A nanobody against a phage integrase domain

The target was a protein from Moorellaceae containing a phage integrase N-terminal SAM-like domain, and the sequence used may cover just one domain of it.

Target sequence: MTGIERNLVIQFEKIAKHVRENSFQSRKRYRWIFIQFLKFVAITYRLQNIKNLAEKHVIAYVTKLIDENKAQSTILSHLSVIRFYFTKIGLPEIAPNQEIFTMSKTLTKK

Starting nanobody: QVQLQESGGGLVQAGGSLRLSCTTSGLKHPLAILSWFRQAPGEEREFVGAIILLLRSTDYADSVKGRFTISRDNAKNTFYLQMNSLKTEDTAVYYCAAIELNALSKRLKYQYWGQGTQVTVSS

Computed backbone of the complex, before any changes:
Amino acid sequence: MTGIERNLVIQFEKIAKHVRENSFQSRKRYRWIFIQFLKFVAITYRLQNIKNLAEKHVIAYVTKLIDENKAQSTILSHLSVIRFYFTKIGLPEIAPNQEIFTMSKTLTKK
Amino acid sequence: QVQLQESGGGLVQAGGSLRLSCTTSGLKHPLAILSWFRQAPGEEREFVGAIILLLRSTDYADSVKGRFTISRDNAKNTFYLQMNSLKTEDTAVYYCAAIELNALSKRLKYQYWGQGTQVTVSS
């Protein structure tokens, strides 16, 4: 793990250690997924401050998952985790919208 | 400025086939969703189907499942609606509509609409 990746992960871990929602196994899975997202952003954008996460980083990460042919369930799981932790780190306004997870109902509306 | 342009509409006999095209231009971000809607005279606009690029999946209204297929030409920013086994009740103006990927943090609604192309199915 590079220094830039470690720096961003440490910033996240300081916040995440106070998150007590969900079961222990769910929190372990959620943290692992969000760390994958952070590692990607750290390398791709050389991001050094977690508060500088932006919508473009989420778009780039989702695009990477699509390009890697990840399953639909995998993409939705990663978006769910990103939404969850963006709220916890104080960035709720750029979190993926909840409507993504009920998209079939949304698509039929004009 | 983003533009969606439908083409390929026309007159076709019942039981026939027709392929509509939707060409996209001016997008600032990759598309998340491209959908087809239709509207017959005196009726409300209804959903036909969608290609959900975000999830690499498609979804169709029950009335067209098995008869209509949405596809994409990766090289040309063009999406297709292949309509087979056409029925007189398929007669309508067909519209394409799109949502860009950057809309994921906002309320999902179609940001862009084409002007429509007429499909007429005769008996």

The site was mostly helical, with hydrophobic target residues such as I59, L76, I100, M103 and L107 alongside the polar E55, N97 and E99. Every structure and change in binding here came from computation, with nothing measured. A script chose mutations in the nanobody, each time building on the best design so far, the incumbent. Numbering runs sequentially along each chain, without an antibody scheme.

We began with R56→G/K106→R. In CDR2, R56 lay against target I66 and N69 and hydrogen-bonded to the backbone of N69 and K70. In CDR3, the backbone of K106 bonded to target N97. The pair was predicted to disfavor binding. No reliable pose emerged, so neither the shortened side chain nor the bulkier charged one could be singled out.

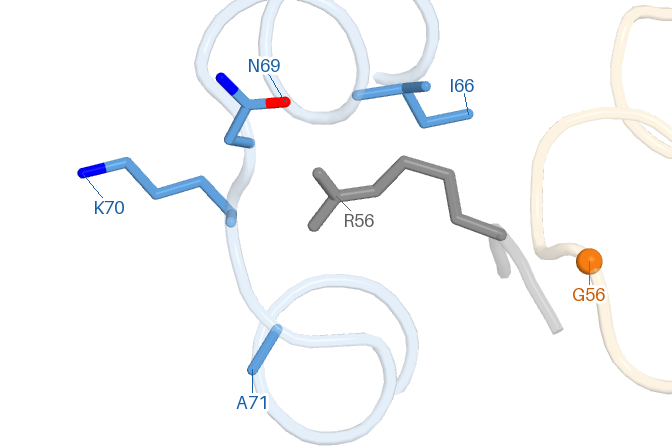
R56→G beside target I66, N69, K70 and A71, with the old side chain gray, the new one orange and the target blue, as in all the close-ups. Dashes in these pictures mark polar contacts in a single prediction; the text follows the consensus of the predictions, so the two can differ.

Next came R56→V/Y110→W, which changed the same arginine and a CDR3 tyrosine that rested on target L107 and bonded to its backbone. Predicted binding went down, again without a trustworthy placement. Both polar side-chain bonds were at risk, though the result did not establish that either was needed.

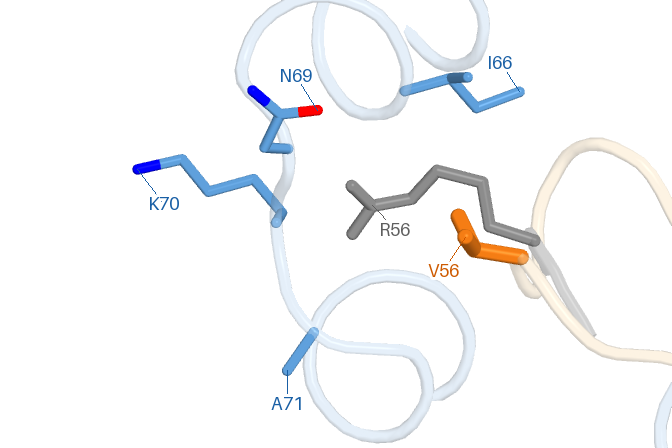
R56→V near target I66, N69 and K70, with the mutant laid onto the earlier pose.

A103→S/R107→K lay entirely in CDR3. A103 had no lasting contact, and R107 only brushed target N97 and E99. The prediction was a probable improvement, and this became the incumbent. S103 hydrogen-bonded to target E55, while K107 stayed peripheral. Binder L104 added a backbone bond to E55 and contact with target I59, and binder I52 reached target M103. Binder K106 lost its bond to N97, and binder L108 its packing on E99. A small hydroxyl beside a carboxylate was a plausible source of the gain, although the serine was never tested alone.

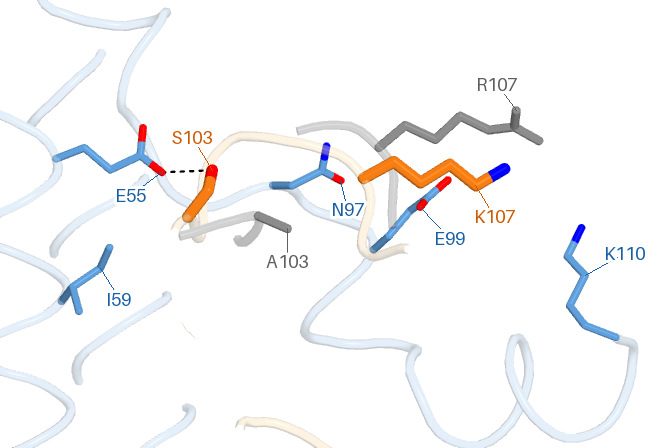
R107→K and A103→S with target E55, I59, N97 and E99.

D59→Y/S103→N replaced a CDR2 aspartate lying against target S104, along with the new serine bonded to target E55. My read of the prediction was a large loss in affinity. The mutant could not be placed with confidence. Asparagine can also donate hydrogen bonds, but its reach may have been unsuitable, or the tyrosine too bulky.

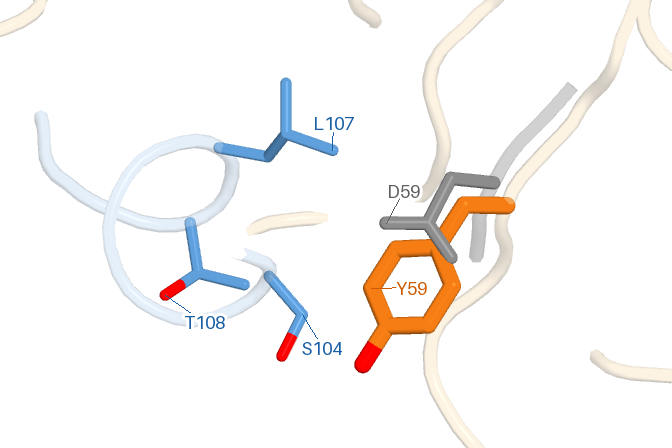
D59→Y beside target S104, L107 and T108.

R56→W/S105→Y introduced two aromatics. R56 still engaged target N69 and K70. In CDR3, S105 bonded to target E55 through both side chain and backbone, bonded to N97 through its backbone, and touched I94. The model had these mutations strongly disfavoring binding and offered no dependable pose. I suspect a ring could not fit where the serine was so closely surrounded.

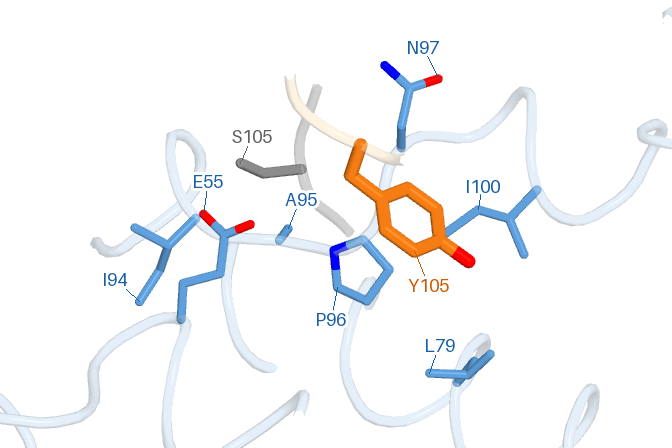
S105→Y among target E55, I94 and N97, with the mutant overlaid on the earlier pose.

In D59→T/K106→H, the aspartate had met target S104, and the lysine by now only grazed target N97. Computed binding fell sharply, and the binding mode became uncertain. Each mutation removed a formal charge, but such modest contacts did not explain so large a drop.

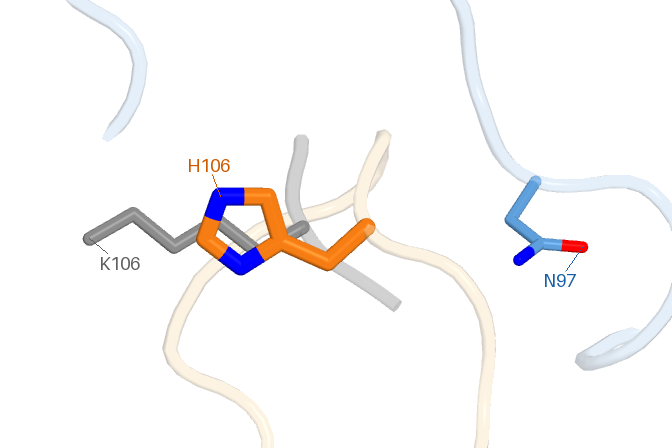
K106→H next to target N97.

I33→V/S103→N trimmed a CDR1 isoleucine that covered target M103 and L107, and again altered the serine bonded to target E55. A severe impairment was expected, with no settled pose. Asparagine at binder position 103 had now fared badly with two different partners, which cast suspicion on it without clearing the valine.

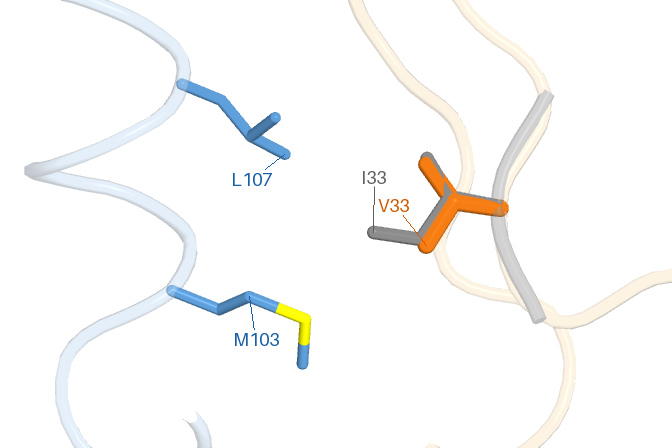
I33→V near target M103 and L107, with the mutant superposed on the earlier pose.

Then came S57→P/Y110→F. S57, in CDR2, skimmed target Q72, and Y110 leaned on target L107. The calculation pointed to a large loss in affinity and left the placement unresolved. Phenylalanine kept the ring but dropped the hydroxyl, while proline may have distorted the CDR2 backbone.

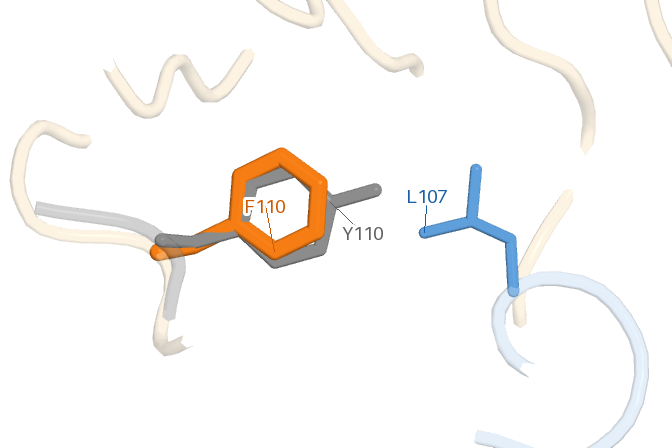
Y110→F beside target L107, with the mutant laid onto the earlier pose.

P30→L/L54→I changed a CDR1 proline with no persistent contact and a CDR2 leucine loosely touching target V62, I66, I75, I100 and M103. This was predicted to weigh heavily against binding, and no convincing complex formed. Isoleucine branches closer to the backbone than leucine, so shape may have mattered, but those light contacts offered little explanation.

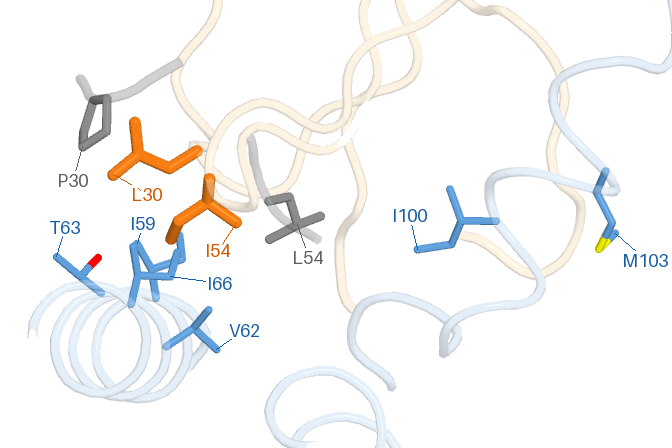
L54→I and P30→L with target I59, V62, I66, I100 and M103.

S105→R/K106→R acted on CDR3 neighbors, the serine engaging target E55, I94 and N97 and the lysine just reaching N97. Modelled binding dropped steeply, leaving no credible pose. Arginine might seem a natural partner for a glutamate, but it was probably too long for the serine's place.

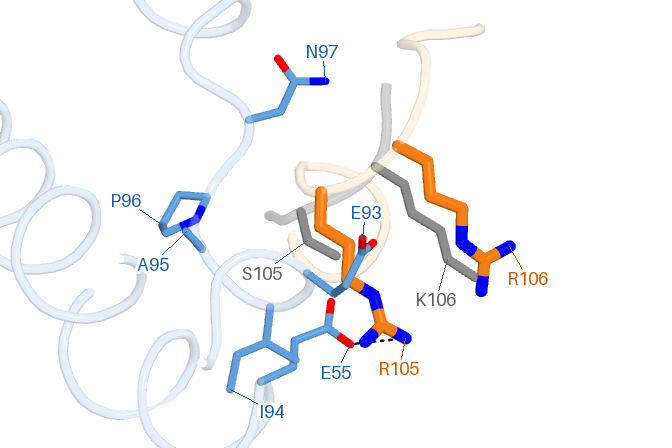
S105→R and K106→R beside target E55, I94 and N97.

S103→G/L104→N altered the same loop. S103 bonded to target E55. L104 nestled against target I59 and I100, while its backbone bonded to E55 and N97. The forecast was a major impairment, without a reliable arrangement of the chains. Losing a hydroxyl and putting an amide against hydrophobic residues could both have contributed.

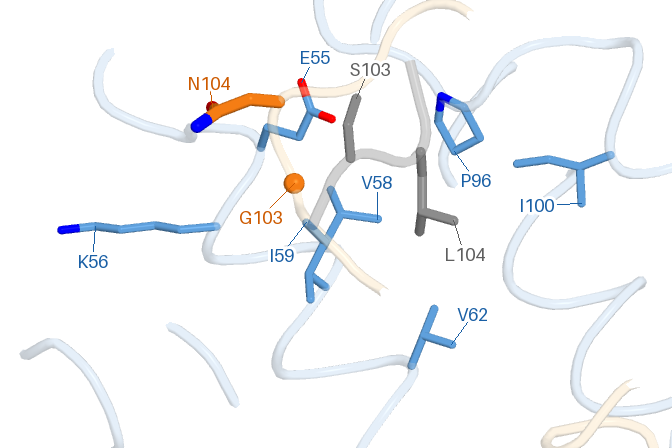
L104→N and S103→G near target E55, I59 and I100, with the mutant overlaid on the earlier pose.

P30→T/I52→N revisited the noncontacting proline and changed a CDR2 isoleucine seated on target M103 and L107. I read this as a probable gain in predicted affinity, and both mutations were kept. T30 made no steady contact, and N52 only brushed M103. Elsewhere, binder L31, L54 and L108 gained contact with target I59, V62 and E99, respectively, while binder L55 left target M103 and binder L101 left target I59. The benefit may have come indirectly, through resettling of the loops.

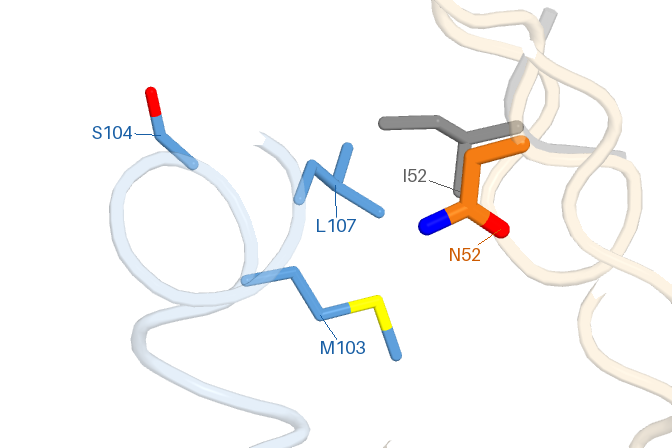
I52→N beside target M103, S104 and L107.

In the new incumbent, L54→K/S105→A replaced the leucine resting on target V62 and the serine engaging target E55, I94 and N97. The mutations were computed to disfavor binding strongly, and no firm pose was found. Lysine brought charge to a hydrophobic surface. Alanine should have fitted, but it had no hydroxyl to offer E55.

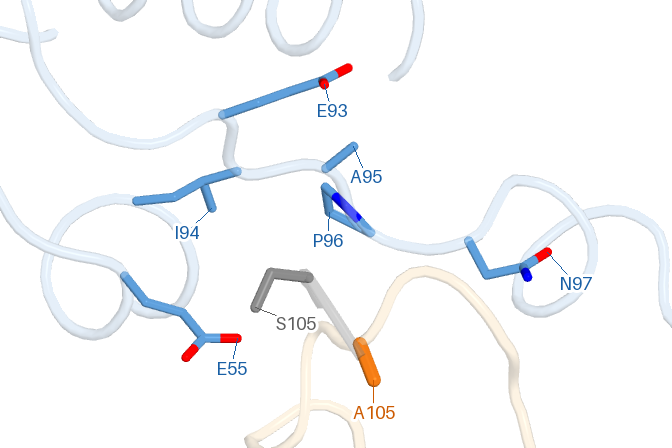
S105→A with target E55, I94 and N97.

K28→T/R56→T removed two positive charges. K28, in CDR1, had no stable contact, while R56 touched and bonded to target N69 and bonded to the backbone of K70. Predicted binding went up, and this mutant took over as incumbent. T28 made no lasting contact, and T56 merely grazed target I66. Binder L55 regained target M103 as binder I33 lost it. The arginine's bonds were evidently dispensable here, so the earlier losses at that position may have reflected the particular replacements or their partners. The contacts did not explain the gain.

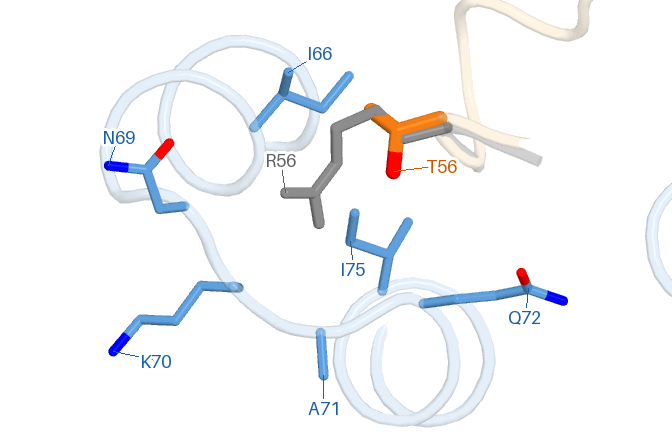
R56→T near target I66, N69, K70 and Q72.

L55→N/S105→T followed. In CDR2, L55 spread across target Q72, I75, L76 and M103, and S105 held its bonds to target E55 and N97. The model indicated a large impairment. The pose shifted, with N55 bonding to the backbone of target F101 and T105 keeping only target I94. Binder S103 lost E55, and binder L108 lost target M103 and T106. New packing by binder A50 and L54 apparently could not compensate. Either the missing leucine or threonine's extra methyl could have displaced the loops.

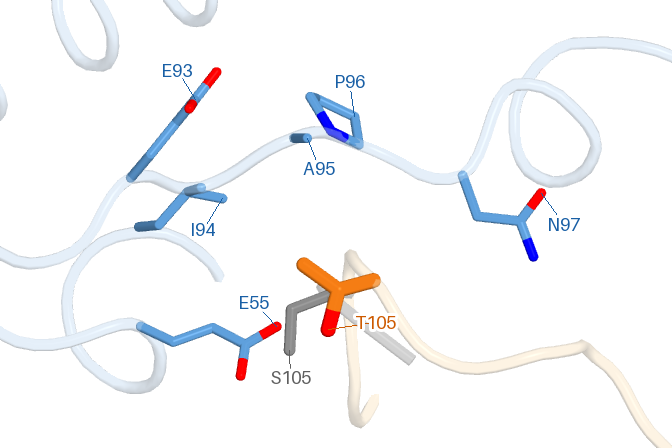
S105→T beside target E55, I94 and N97.

D59→G/N102→R changed two lightly engaged residues, the aspartate near target S104 and T108 and a CDR3 asparagine near target I59. My reading was a large predicted loss in affinity. The nanobody adopted a different pose, with the G59 backbone bonded to target D67 and R102 still only skimming I59. The original residues may have supported loop shape, since their contacts explained little.

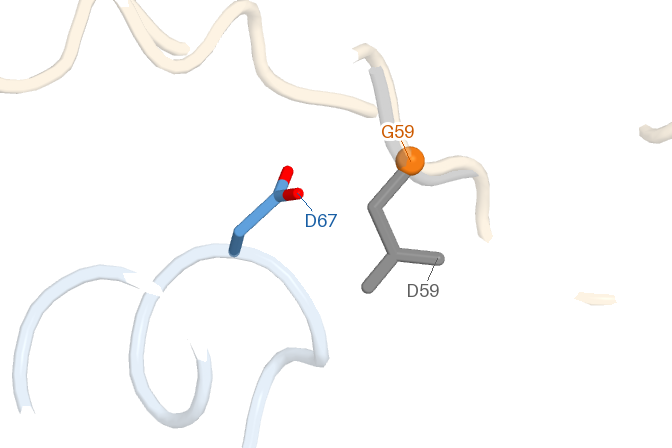
D59→G with target D67, the old binder laid onto the new pose.

H29→Y/L108→P paired a CDR1 histidine lacking steady contacts with a CDR3 leucine that lay on target E99, M103 and T106 and bonded to E99 through its backbone. The pair was predicted to disfavor binding markedly. Y29 found no regular partner, and P108 touched target I100 instead. Binder I33 lost target L107, and binder L55 traded target M103 for F101. Proline lacks both a backbone NH and leucine's reach, making it the likelier cause.

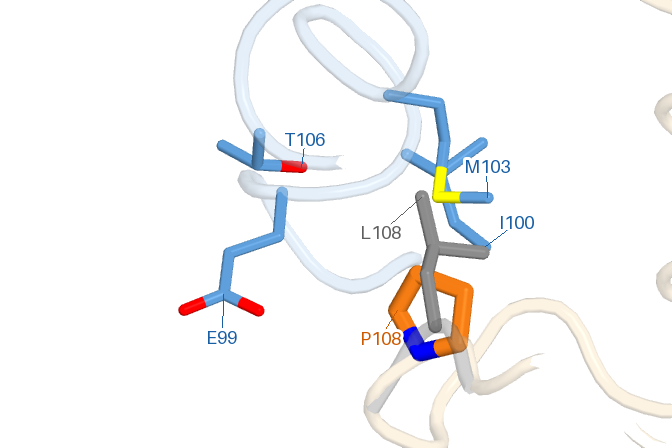
L108→P among target E99, I100, M103 and T106.

D59→F/N102→F put rings in place of the aspartate grazing target S104 and T108 and the asparagine grazing target I59. Expected binding went far down, with no well-defined pose. Every replacement of binder D59, large or small, had accompanied a heavy loss, hinting at a role beyond its contacts, though none was made alone.

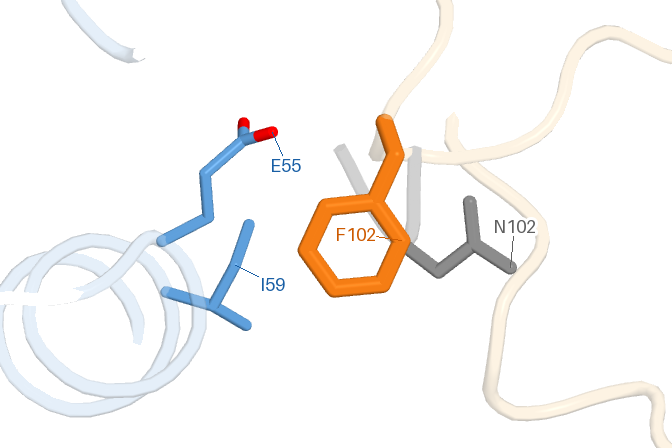
N102→F near target E55 and I59, with the mutant superposed on the earlier pose.

The best design therefore carried K28→T/P30→T/I52→N/R56→T/A103→S/R107→K. Its predicted binding was far better than the start's, and its interface was modelled with confidence.

Final nanobody: QVQLQESGGGLVQAGGSLRLSCTTSGLTHTLAILSWFRQAPGEEREFVGAINLLLTSTDYADSVKGRFTISRDNAKNTFYLQMNSLKTEDTAVYYCAAIELNSLSKKLKYQYWGQGTQVTVSS

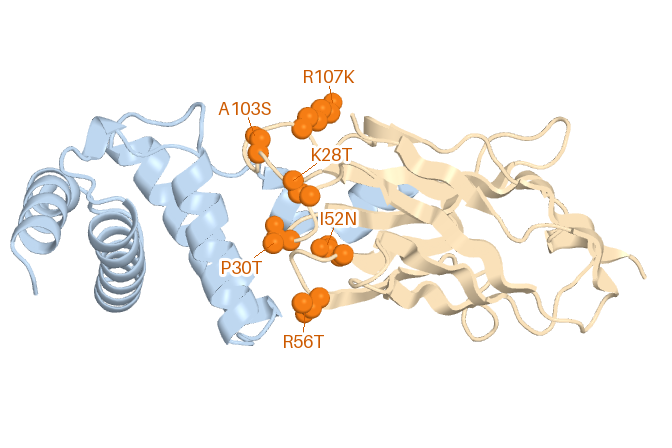
The whole final complex, with the target pale blue, the binder pale orange and side chains that differ from the start as orange spheres.

So what did this target want? The predictions favored a CDR3 with small hydroxyl side chains, S103 and S105, directed at target E55, and backbone bonds from binder L104, S105 and L108 to target E55, N97 and E99. Around these they favored hydrophobic cover: binder L104 on target I59 and I100, binder L31 on I59, binder L55 on target Q72, I75, L76 and M103, and binder L108 on M103 and T106. Binder I33, Y110 and framework F47 gathered around target L107.

The predictions also favored small polar residues at binder positions 28, 30, 52 and 56, and retaining L54 and D59. They argued against replacing either CDR3 serine, even conservatively, putting polar or charged side chains in place of binder L54, L55 or L104, and placing proline at binder position 108. Because every mutation came with a partner, each of these preferences remained an inference.